# Designing a nanobody against MAK31

The target is MAK31, a subunit of the N-terminal acetyltransferase C complex from Kluyveromyces.

Target sequence: MNNLSSVKLHDLLGQALYVTLSETRSLTGKLIAIDCKANLLLDEVVENNEGHVRRMGLVSVPFAAVSSVKIKKELVSQIQAMKASIHSQYG

Starting nanobody, numbered sequentially: QVQLVESGGGLVQAGGSLRLSCAASGRTYNINSIGWFRQAPGKEREIVGAIDLLTDSTYYADSVRGRVTISRDYAQNTVYLQMNSLKPEDTAVYYCAASRRVAPYDYSDESEYDYWGQGTQVTVSS

The predicted pose of the binder on its target:
């Protein structure tokens, strides 16, 4: 999978992530660390569970619990352009 | 450092429409929401609506619900406030504000916003 092989979780450090855990449960938080199993350490976390909002502060999210991750659309283009530039330098 | 510039204000007849723009420039990658506020003469500044830039979720104050829509243009880094069915009581200076806070607790709370525009006047005549 070309996009997965080129995507680095470290590119998202410092950025707000919208993380879906299930159809009714999501977390929004700032990615501050990633461990070797790709578990996500999020800070300033807010959980939405069936419309109920809770502030949770610092949360470690197991990679296996993640259904999807969204980032701001502007950042997607920026990350893709940066990766294309890095790839061309090796060429 | 983020700069916000509102535009699109002016004089409009009651029942008319206006679209306000909030153009953001500078180090905008840490901005996570944009709020629209207004201040009528002699009144306190109040929320009109807000948008979460991560999820595109919107919030609208009850006083304007059904008459306003917030949208954005990702390429231009611009947020819009479309106002319809304008009334004389909508006359105010309109401000956009930007928050670095991930998922602000209360969109109407001005302390959640780090950067503010200079404002644009909207005047609705009867």
């Amino acid at each position: 999978m070309n996009n997965l092989s080129s995507v680095k979780l470290h590119d998202l450090l410092g950025q707000a992530l919208y993380v879906t855990l299930s159809e009714t449960r999501s977390l929004t938080g700032k990615l501050i660390a990633i461990d070797c199993k790709a578990n996500l350490l999020l800070d300033e976390v807010v959980e939405n569970n069936e419309g109920h909002v809770r502030r949770m502060g610092l949360v470690s999210v197991p990679f296996a619990a993640v259904s999807s991750v969204k980032i701001k659309k502007e950042l997607v283009s920026q990350i893709q352009a940066m990766k294309a530039s890095i790839h061309s330098q090796y060429g | 450092q983020v700069q916000l510039v509102e535009s699109g204000g002016g004089l409009v007849q009651a029942g008319g429409s206006l679209r306000l723009s909030c153009a953001a420039s500078g180090r905008t990658y840490n901005i996570n929401s944009i709020g629209w506020f207004r201040q009528a003469p002699g009144k306190e500044r109040e929320i009109v609506g807000a948008i979460d830039l991560l999820t595109d979720s919107t919030y609208y104050a009850d006083s304007v619900r059904g008459r306003v829509t917030i949208s954005r243009d990702y390429a231009q880094n611009t947020v819009y406030l479309q106002m319809n069915s304008l009334k004389p009581e909508d006359t105010a200076v309109y401000y956009c504000a930007a928050s670095r806070r991930v998922a602000p607790y209360d969109y109407s709370d001005e302390s959640e916003y780090d950067y503010w525009g200079q404002g644009t006047q909207v005047t609705v005549s009867s």

Every structure here is computed rather than measured, as is every judgment that binding rises, falls or holds.

## Tyr29→Asn and Val102→His

The template, meaning the best design so far, is initially the starting nanobody. Its Tyr29 (CDR1) makes a backbone hydrogen bond to target Lys72, and Val102 (CDR3) rests on target strand residues Ala16, Thr28 and Gly29. Do Tyr29→Asn and Val102→His help or hurt?

Prediction: They hurt. The mutant has no reliable pose. Histidine may be too bulky for that strand surface, but either substitution could be responsible.

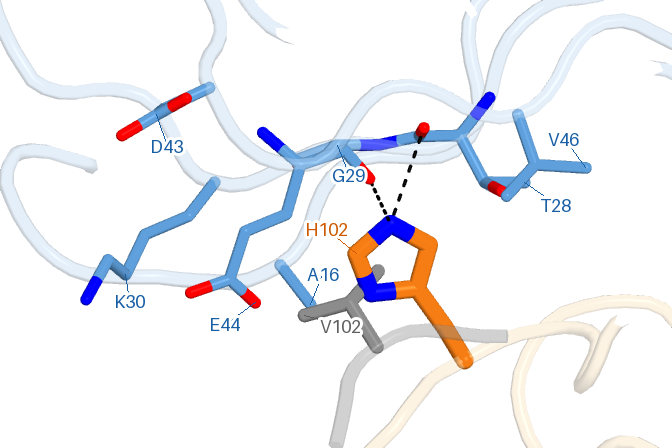
Val102→His near target Ala16, Thr28 and Gly29, with the old side chain gray, the new one orange and target residues blue. These views use one predicted model apiece and draw its polar contacts as dashes; the description keeps to bonds found in a majority of the models.

## Tyr29→Lys and Leu54→Met

Binder Leu54 (CDR2) nestles against target Ala16, Leu17, Tyr18, Ile71 and Lys72. What is the verdict on Leu54→Met together with Tyr29→Lys?

Prediction: Unfavorable, with weaker binding and an uncertain placement. Lysine brings positive charge near target Lys72, and methionine is more flexible than leucine; either might matter.

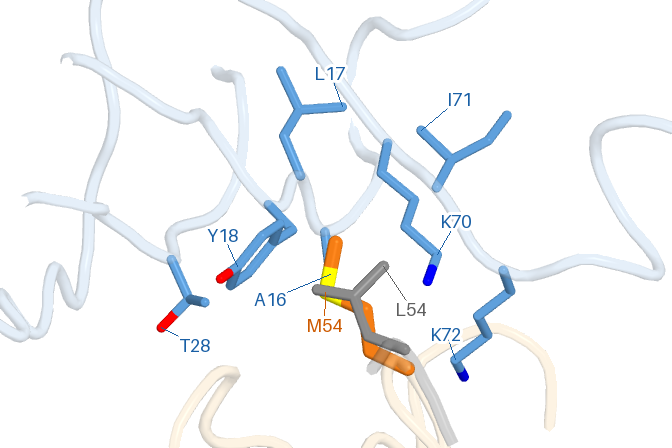
Leu54→Met near target Ala16, Tyr18 and Ile71.

## Thr28→Gly and Tyr105→Phe

Binder Thr28 (CDR1) grazes target Lys72, while Tyr105 (CDR3) leans on target Arg55. Do Thr28→Gly and Tyr105→Phe cost any binding?

Prediction: Yes, binding is lost, and no dependable pose emerges. Glycine may loosen CDR1, or the tyrosine hydroxyl may be missed.

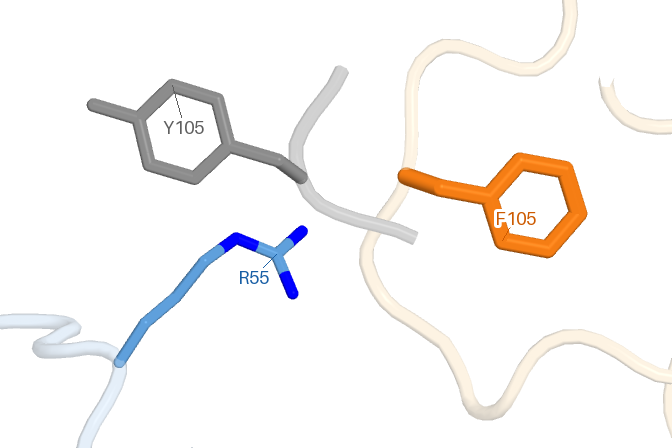
Tyr105→Phe beside target Arg55.

## Asn32→Gln and Ala103→Glu

Binder Asn32 (CDR1) brushes target Ala16 and Lys72. Ala103 (CDR3) meets target Thr28 and Val46, and its backbone bonds to target Arg55. Do Asn32→Gln and Ala103→Glu weaken or strengthen the grip?

Prediction: They weaken it. The docking is unresolved, but glutamate may be too large and charged for alanine's place.

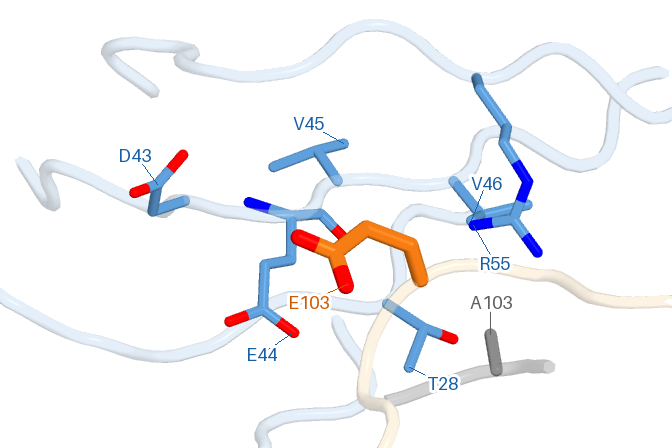
Ala103→Glu, overlaid on the template's pose, near target Thr28, Glu44, Val46 and Arg55.

## Leu54→Asn and Ala103→Leu

Both binder positions make nonpolar contacts, around target Ala16 and Val46 respectively. Do Leu54→Asn and Ala103→Leu help or hurt?

Prediction: They hurt, leaving no trustworthy pose. Asparagine plausibly gives up hydrophobic contact, while leucine may crowd position 103.

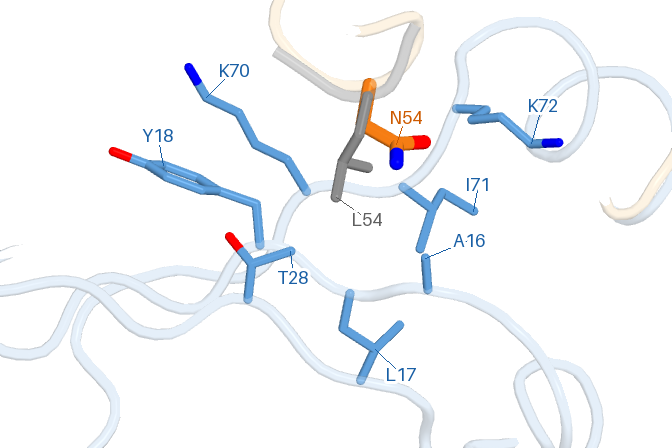
Leu54→Asn, overlaid on the template's pose, near target Ala16, Tyr18 and Ile71.

## Tyr29→Leu and Tyr105→Arg

Binder Tyr29 holds target Lys72 through its backbone, and Tyr105 lies against target Arg55. What is the verdict on Tyr29→Leu with Tyr105→Arg?

Prediction: Favorable, with stronger binding, so this mutant becomes the template. Leu29 keeps the backbone bond and reaches target helix residues Glu74, Leu75 and Gln78. Binder Asn32 gains a hydrogen bond to target Lys72, and framework Tyr74 meets target Glu74. Arg105 touches target Arg55 despite their like charges. The helix contact is a plausible explanation, though neither substitution is tested alone.

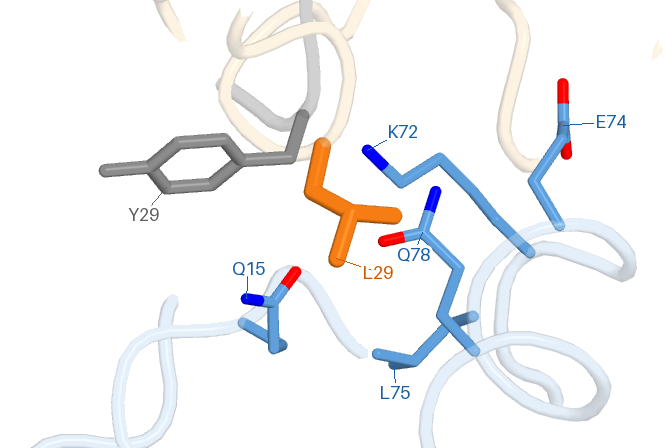
Tyr29→Leu near target Lys72, Glu74, Leu75 and Gln78.

## Leu29→Tyr and Arg105→Asp

Binder Leu29 now touches the target helix, and Arg105 adjoins target Arg55. Do Leu29→Tyr and Arg105→Asp cost any binding?

Prediction: Yes, and the pose becomes uncertain. The starting design docks with Tyr29, so aspartate probably contributes, even though its charge looks complementary.

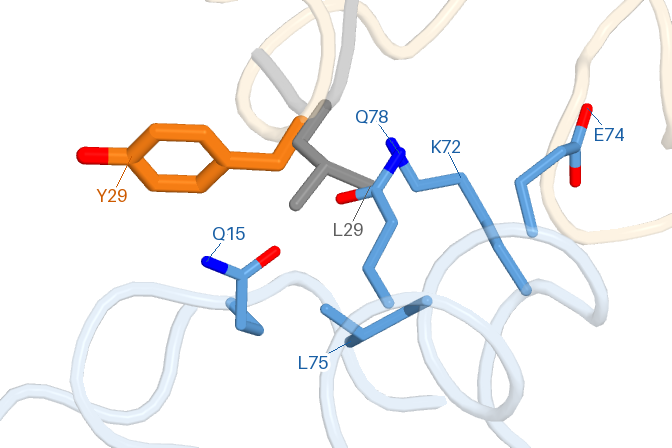
Leu29→Tyr near target Glu74, Leu75 and Gln78.

## Ile31→Thr

Binder Ile31 (CDR1) makes a backbone hydrogen bond to target Lys72. Does Ile31→Thr weaken or strengthen the grip?

Prediction: Neither; the grip is essentially unchanged, and the template keeps isoleucine. Threonine makes the same bond, suggesting that the backbone does the work here.

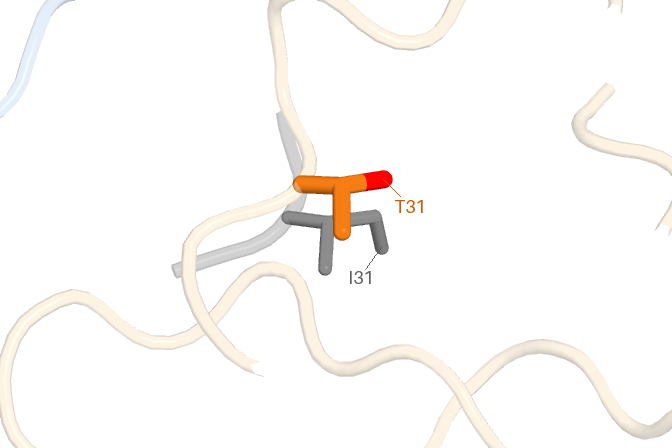
Ile31→Thr, with no target residue close enough to draw.

## Asp52→Asn and Val102→Pro

Binder Asp52 (CDR2) has no lasting target contact. Val102 covers target Ala16, Thr28 and Gly29, with a backbone bond to target Glu44. Do Asp52→Asn and Val102→Pro help or hurt?

Prediction: They help greatly, giving a new template. Pro102 loses that bond but extends its packing to target Lys30 and Glu44, while Asn52 still makes no steady contact. Binder Thr28 gains a backbone bond to target Lys72, although the hydrogen bonds from binder Asn32 and Ala103 disappear. Proline may stiffen CDR3 in a suitable shape, and removing the charge at 52 could also contribute.

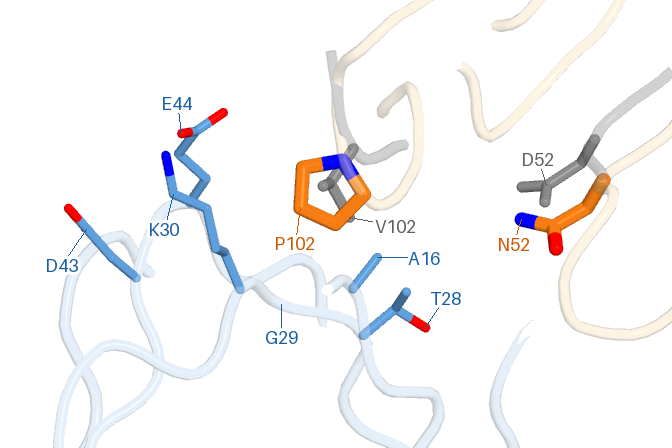
Val102→Pro and Asp52→Asn, with target Ala16, Thr28, Lys30 and Glu44.

## Arg101→Gln and Pro102→Ala

Binder Arg101 (CDR3) sits near the like-charged target Arg55, and Pro102 spans the strand surface. What is the verdict on Arg101→Gln with Pro102→Ala?

Prediction: Very unfavorable, with much weaker binding. Gln101 makes no steady contact, and Ala102 retains only target Thr28. Lost packing probably outweighs any relief from repulsion.

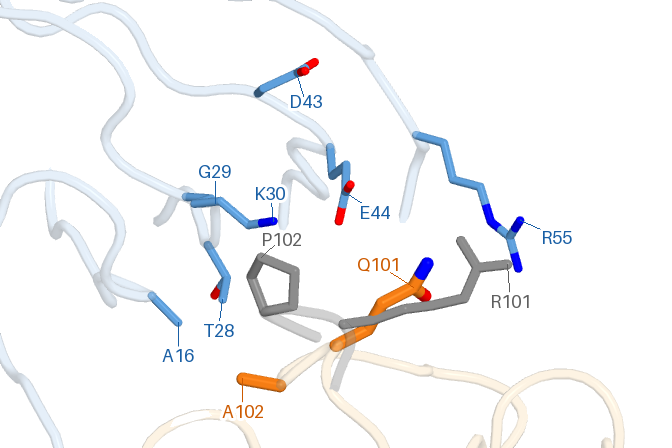
Pro102→Ala and Arg101→Gln, with target Thr28, Glu44 and Arg55.

## Asn32→Asp and Leu53→Asn

Binder Asn32 skims target Ala16 and Lys72, and Leu53 (CDR2) presses against that lysine. Do Asn32→Asp and Leu53→Asn cost any binding?

Prediction: Yes, a great deal. Asp32 forms a salt bridge with target Lys72 and Asn53 still touches it, but binder Thr28 loses its backbone bond there. The bridge may not repay that loss and the removal of leucine's hydrophobic surface.

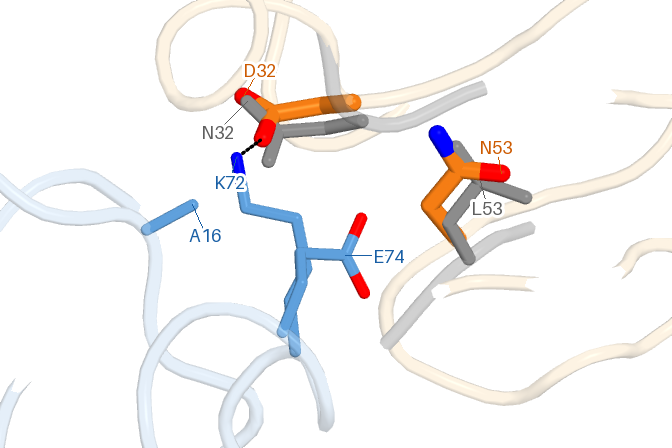
Asn32→Asp and Leu53→Asn, with target Ala16, Lys72 and Glu74.

## Leu29→Trp

Binder Leu29 fits against target Glu74, Leu75 and Gln78. Does Leu29→Trp weaken or strengthen the grip?

Prediction: It weakens it sharply. Trp29 keeps the backbone bond to target Lys72 but touches only Gln78 on the helix, and binder Glu112 loses its salt bridge with target Arg55. The large ring apparently fits less well than leucine.

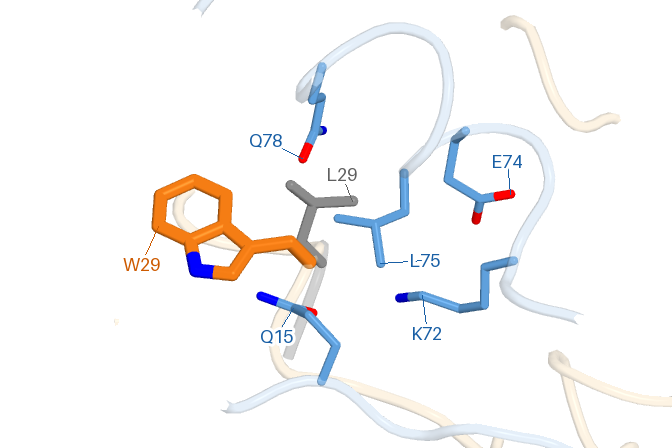
Leu29→Trp near target Glu74, Leu75 and Gln78.

## Leu29→Gln and Leu54→Tyr

Binder Leu29 meets the target helix, while Leu54 contacts target Ala16, Leu17, Tyr18 and Lys72. Do Leu29→Gln and Leu54→Tyr help or hurt?

Prediction: They hurt badly, and no convincing complex forms. Added polarity at 29, added bulk at 54, or both could be responsible.

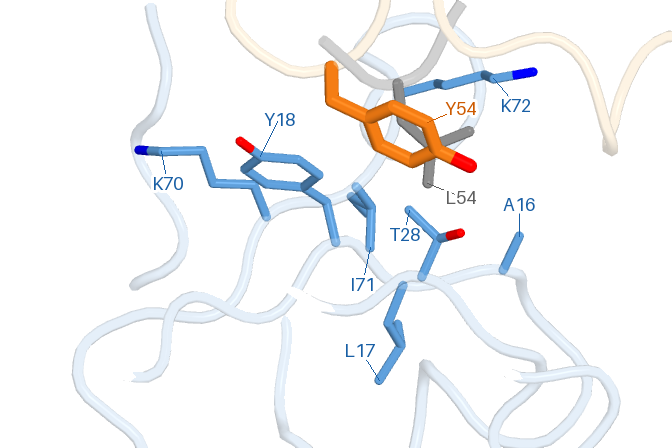
Leu54→Tyr near target Ala16, Tyr18 and Lys72.

## Pro102→Val and Pro104→Ile

Binder Pro102 covers the strand surface, whereas Pro104 (CDR3) only brushes target Val46 and Arg55. What is the verdict on Pro102→Val with Pro104→Ile?

Prediction: Strongly unfavorable. Val102 touches the same residues as proline, Ile104 has no steady partner, and binder Leu29 loses target Gln78. These small shifts hardly explain the drop; the prolines may matter for loop shape.

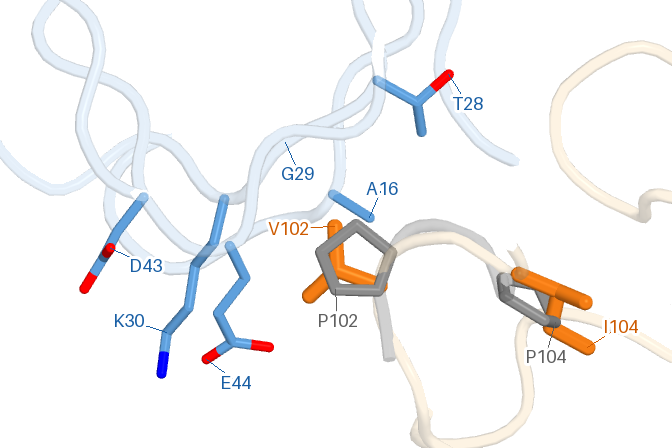
Pro102→Val and Pro104→Ile, with target Ala16, Thr28, Lys30 and Glu44.

## Asn30→Leu and Leu54→Arg

Binder Asn30 (CDR1) lightly touches target Lys72, and Leu54 lies between that lysine and target Ala16. Do Asn30→Leu and Leu54→Arg cost any binding?

Prediction: Yes, heavily, with no credible pose. Arginine would put positive charge on a largely nonpolar patch beside a lysine, though Leu30 may share the blame.

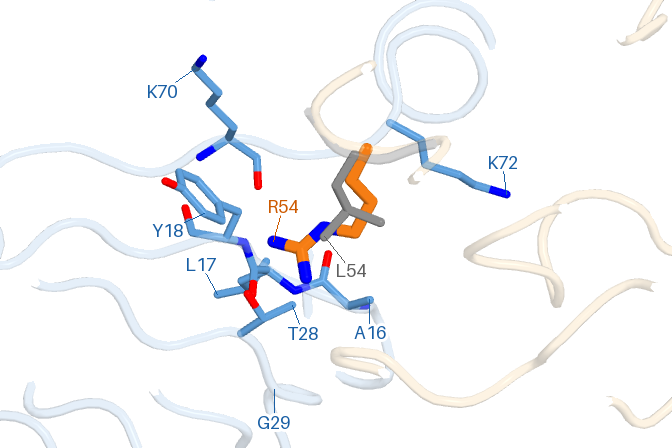
Leu54→Arg, overlaid on the template's pose, near target Ala16, Tyr18 and Lys72.

## Leu53→Gln and Glu112→Tyr

Binder Leu53 rests against target Lys72, and Glu112 (CDR3) forms a salt bridge with target Arg55. Do Leu53→Gln and Glu112→Tyr weaken or strengthen the grip?

Prediction: They weaken it greatly, and the placement is unreliable. Tyrosine cannot make the salt bridge and glutamine is less hydrophobic than leucine, so both are plausible causes.

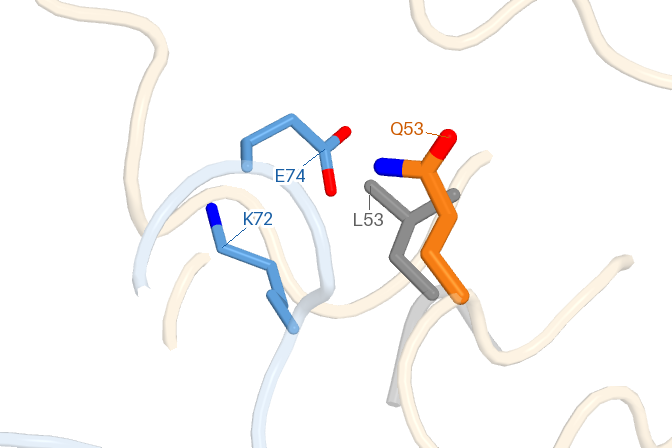
Leu53→Gln, overlaid on the template's pose, near target Lys72 and Glu74.

## Leu54→Met

Binder Leu54 touches target Ala16, Leu17, Tyr18 and Lys72. Does Leu54→Met, this time alone, help or hurt?

Prediction: It hurts severely. Met54 trades target Tyr18 for Thr28 and keeps the other contacts. Hydrophobicity alone seems insufficient, and the flexible, unbranched chain may fit poorly.

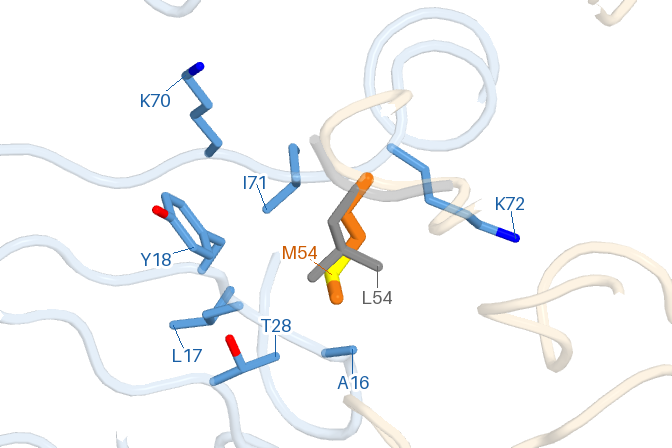
Leu54→Met near target Ala16, Tyr18, Thr28 and Lys72.

## Pro102→Leu and Ala103→Gln

Binder Pro102 and Ala103 both lie against target Thr28, and Ala103 also meets target Val46. What is the verdict on Pro102→Leu with Ala103→Gln?

Prediction: Very unfavorable, with no settled pose. Both side chains grow, which may keep CDR3 from lying close to the strands.

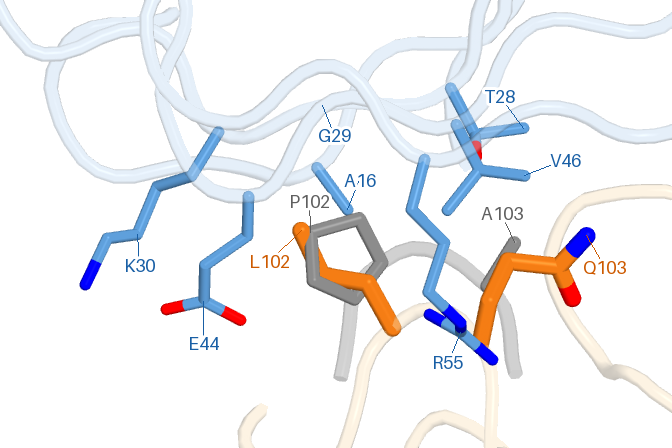
Pro102→Leu and Ala103→Gln, with target Thr28, Glu44 and Val46.

## Leu54→Ile

Binder Leu54 contacts target Ala16, Leu17, Tyr18 and Lys72. Does Leu54→Ile cost any binding?

Prediction: No, it gains binding, and the mutant becomes the template. Ile54 keeps target Ala16 and Lys72, gives up Leu17 and Tyr18, and picks up Ile71. Since size and hydrophobicity hardly change, branching nearer the backbone probably suits this patch.

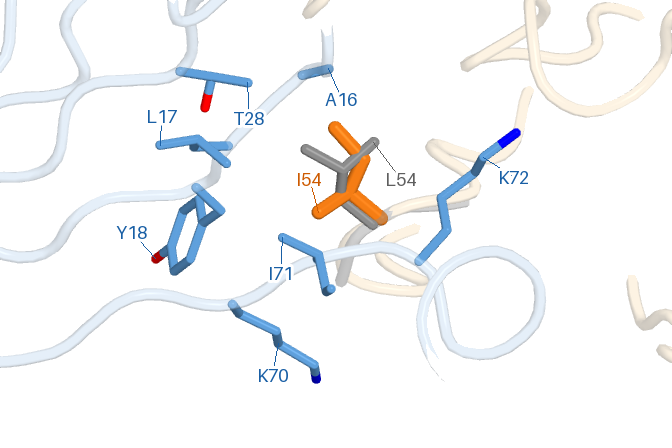
Leu54→Ile near target Ala16, Ile71 and Lys72.

## The resulting design

The best design overall carries Tyr29→Leu, Asp52→Asn, Leu54→Ile, Val102→Pro and Tyr105→Arg. It has a confidently modelled interface and is predicted to bind far better than the start.

Final sequence: QVQLVESGGGLVQAGGSLRLSCAASGRTLNINSIGWFRQAPGKEREIVGAINLITDSTYYADSVRGRVTISRDYAQNTVYLQMNSLKPEDTAVYYCAASRRPAPRDYSDESEYDYWGQGTQVTVSS

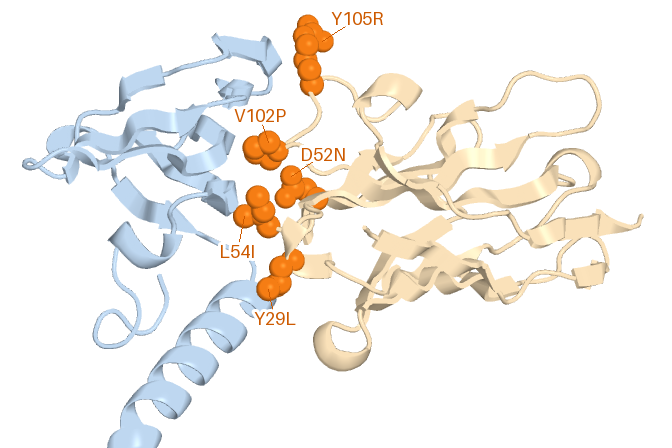
The final complex, with the target pale blue, the binder pale orange and side chains that differ from the start as orange spheres.

## What MAK31 wants from a binder

The predictions favor a CDR1 whose backbone bonds to target Lys72 from positions 28, 29 and 31, with leucine at 29 against the target helix. In CDR2 they favor a compact, branched hydrophobic residue at 54, preferably isoleucine, beside target Ala16 and Ile71. In CDR3 they favor Pro102 and a small Ala103 against the strands around target Thr28.

The favored design also keeps binder Thr55 against target Tyr18, binder Tyr74 against target Lys73 and Glu74, and salt bridges from binder Arg72 to target Glu74 and binder Glu112 to target Arg55. Asn52 and Arg105 are carried along without separate evidence of benefit.

The clearest substitutions to avoid are tryptophan at binder position 29 and methionine at 54. On the weaker evidence of paired substitutions, the predictions also disfavor polar residues at 29, 53 or 54, larger residues at 103, replacing the CDR3 prolines, and adding acidic residues simply because a positive target residue is nearby.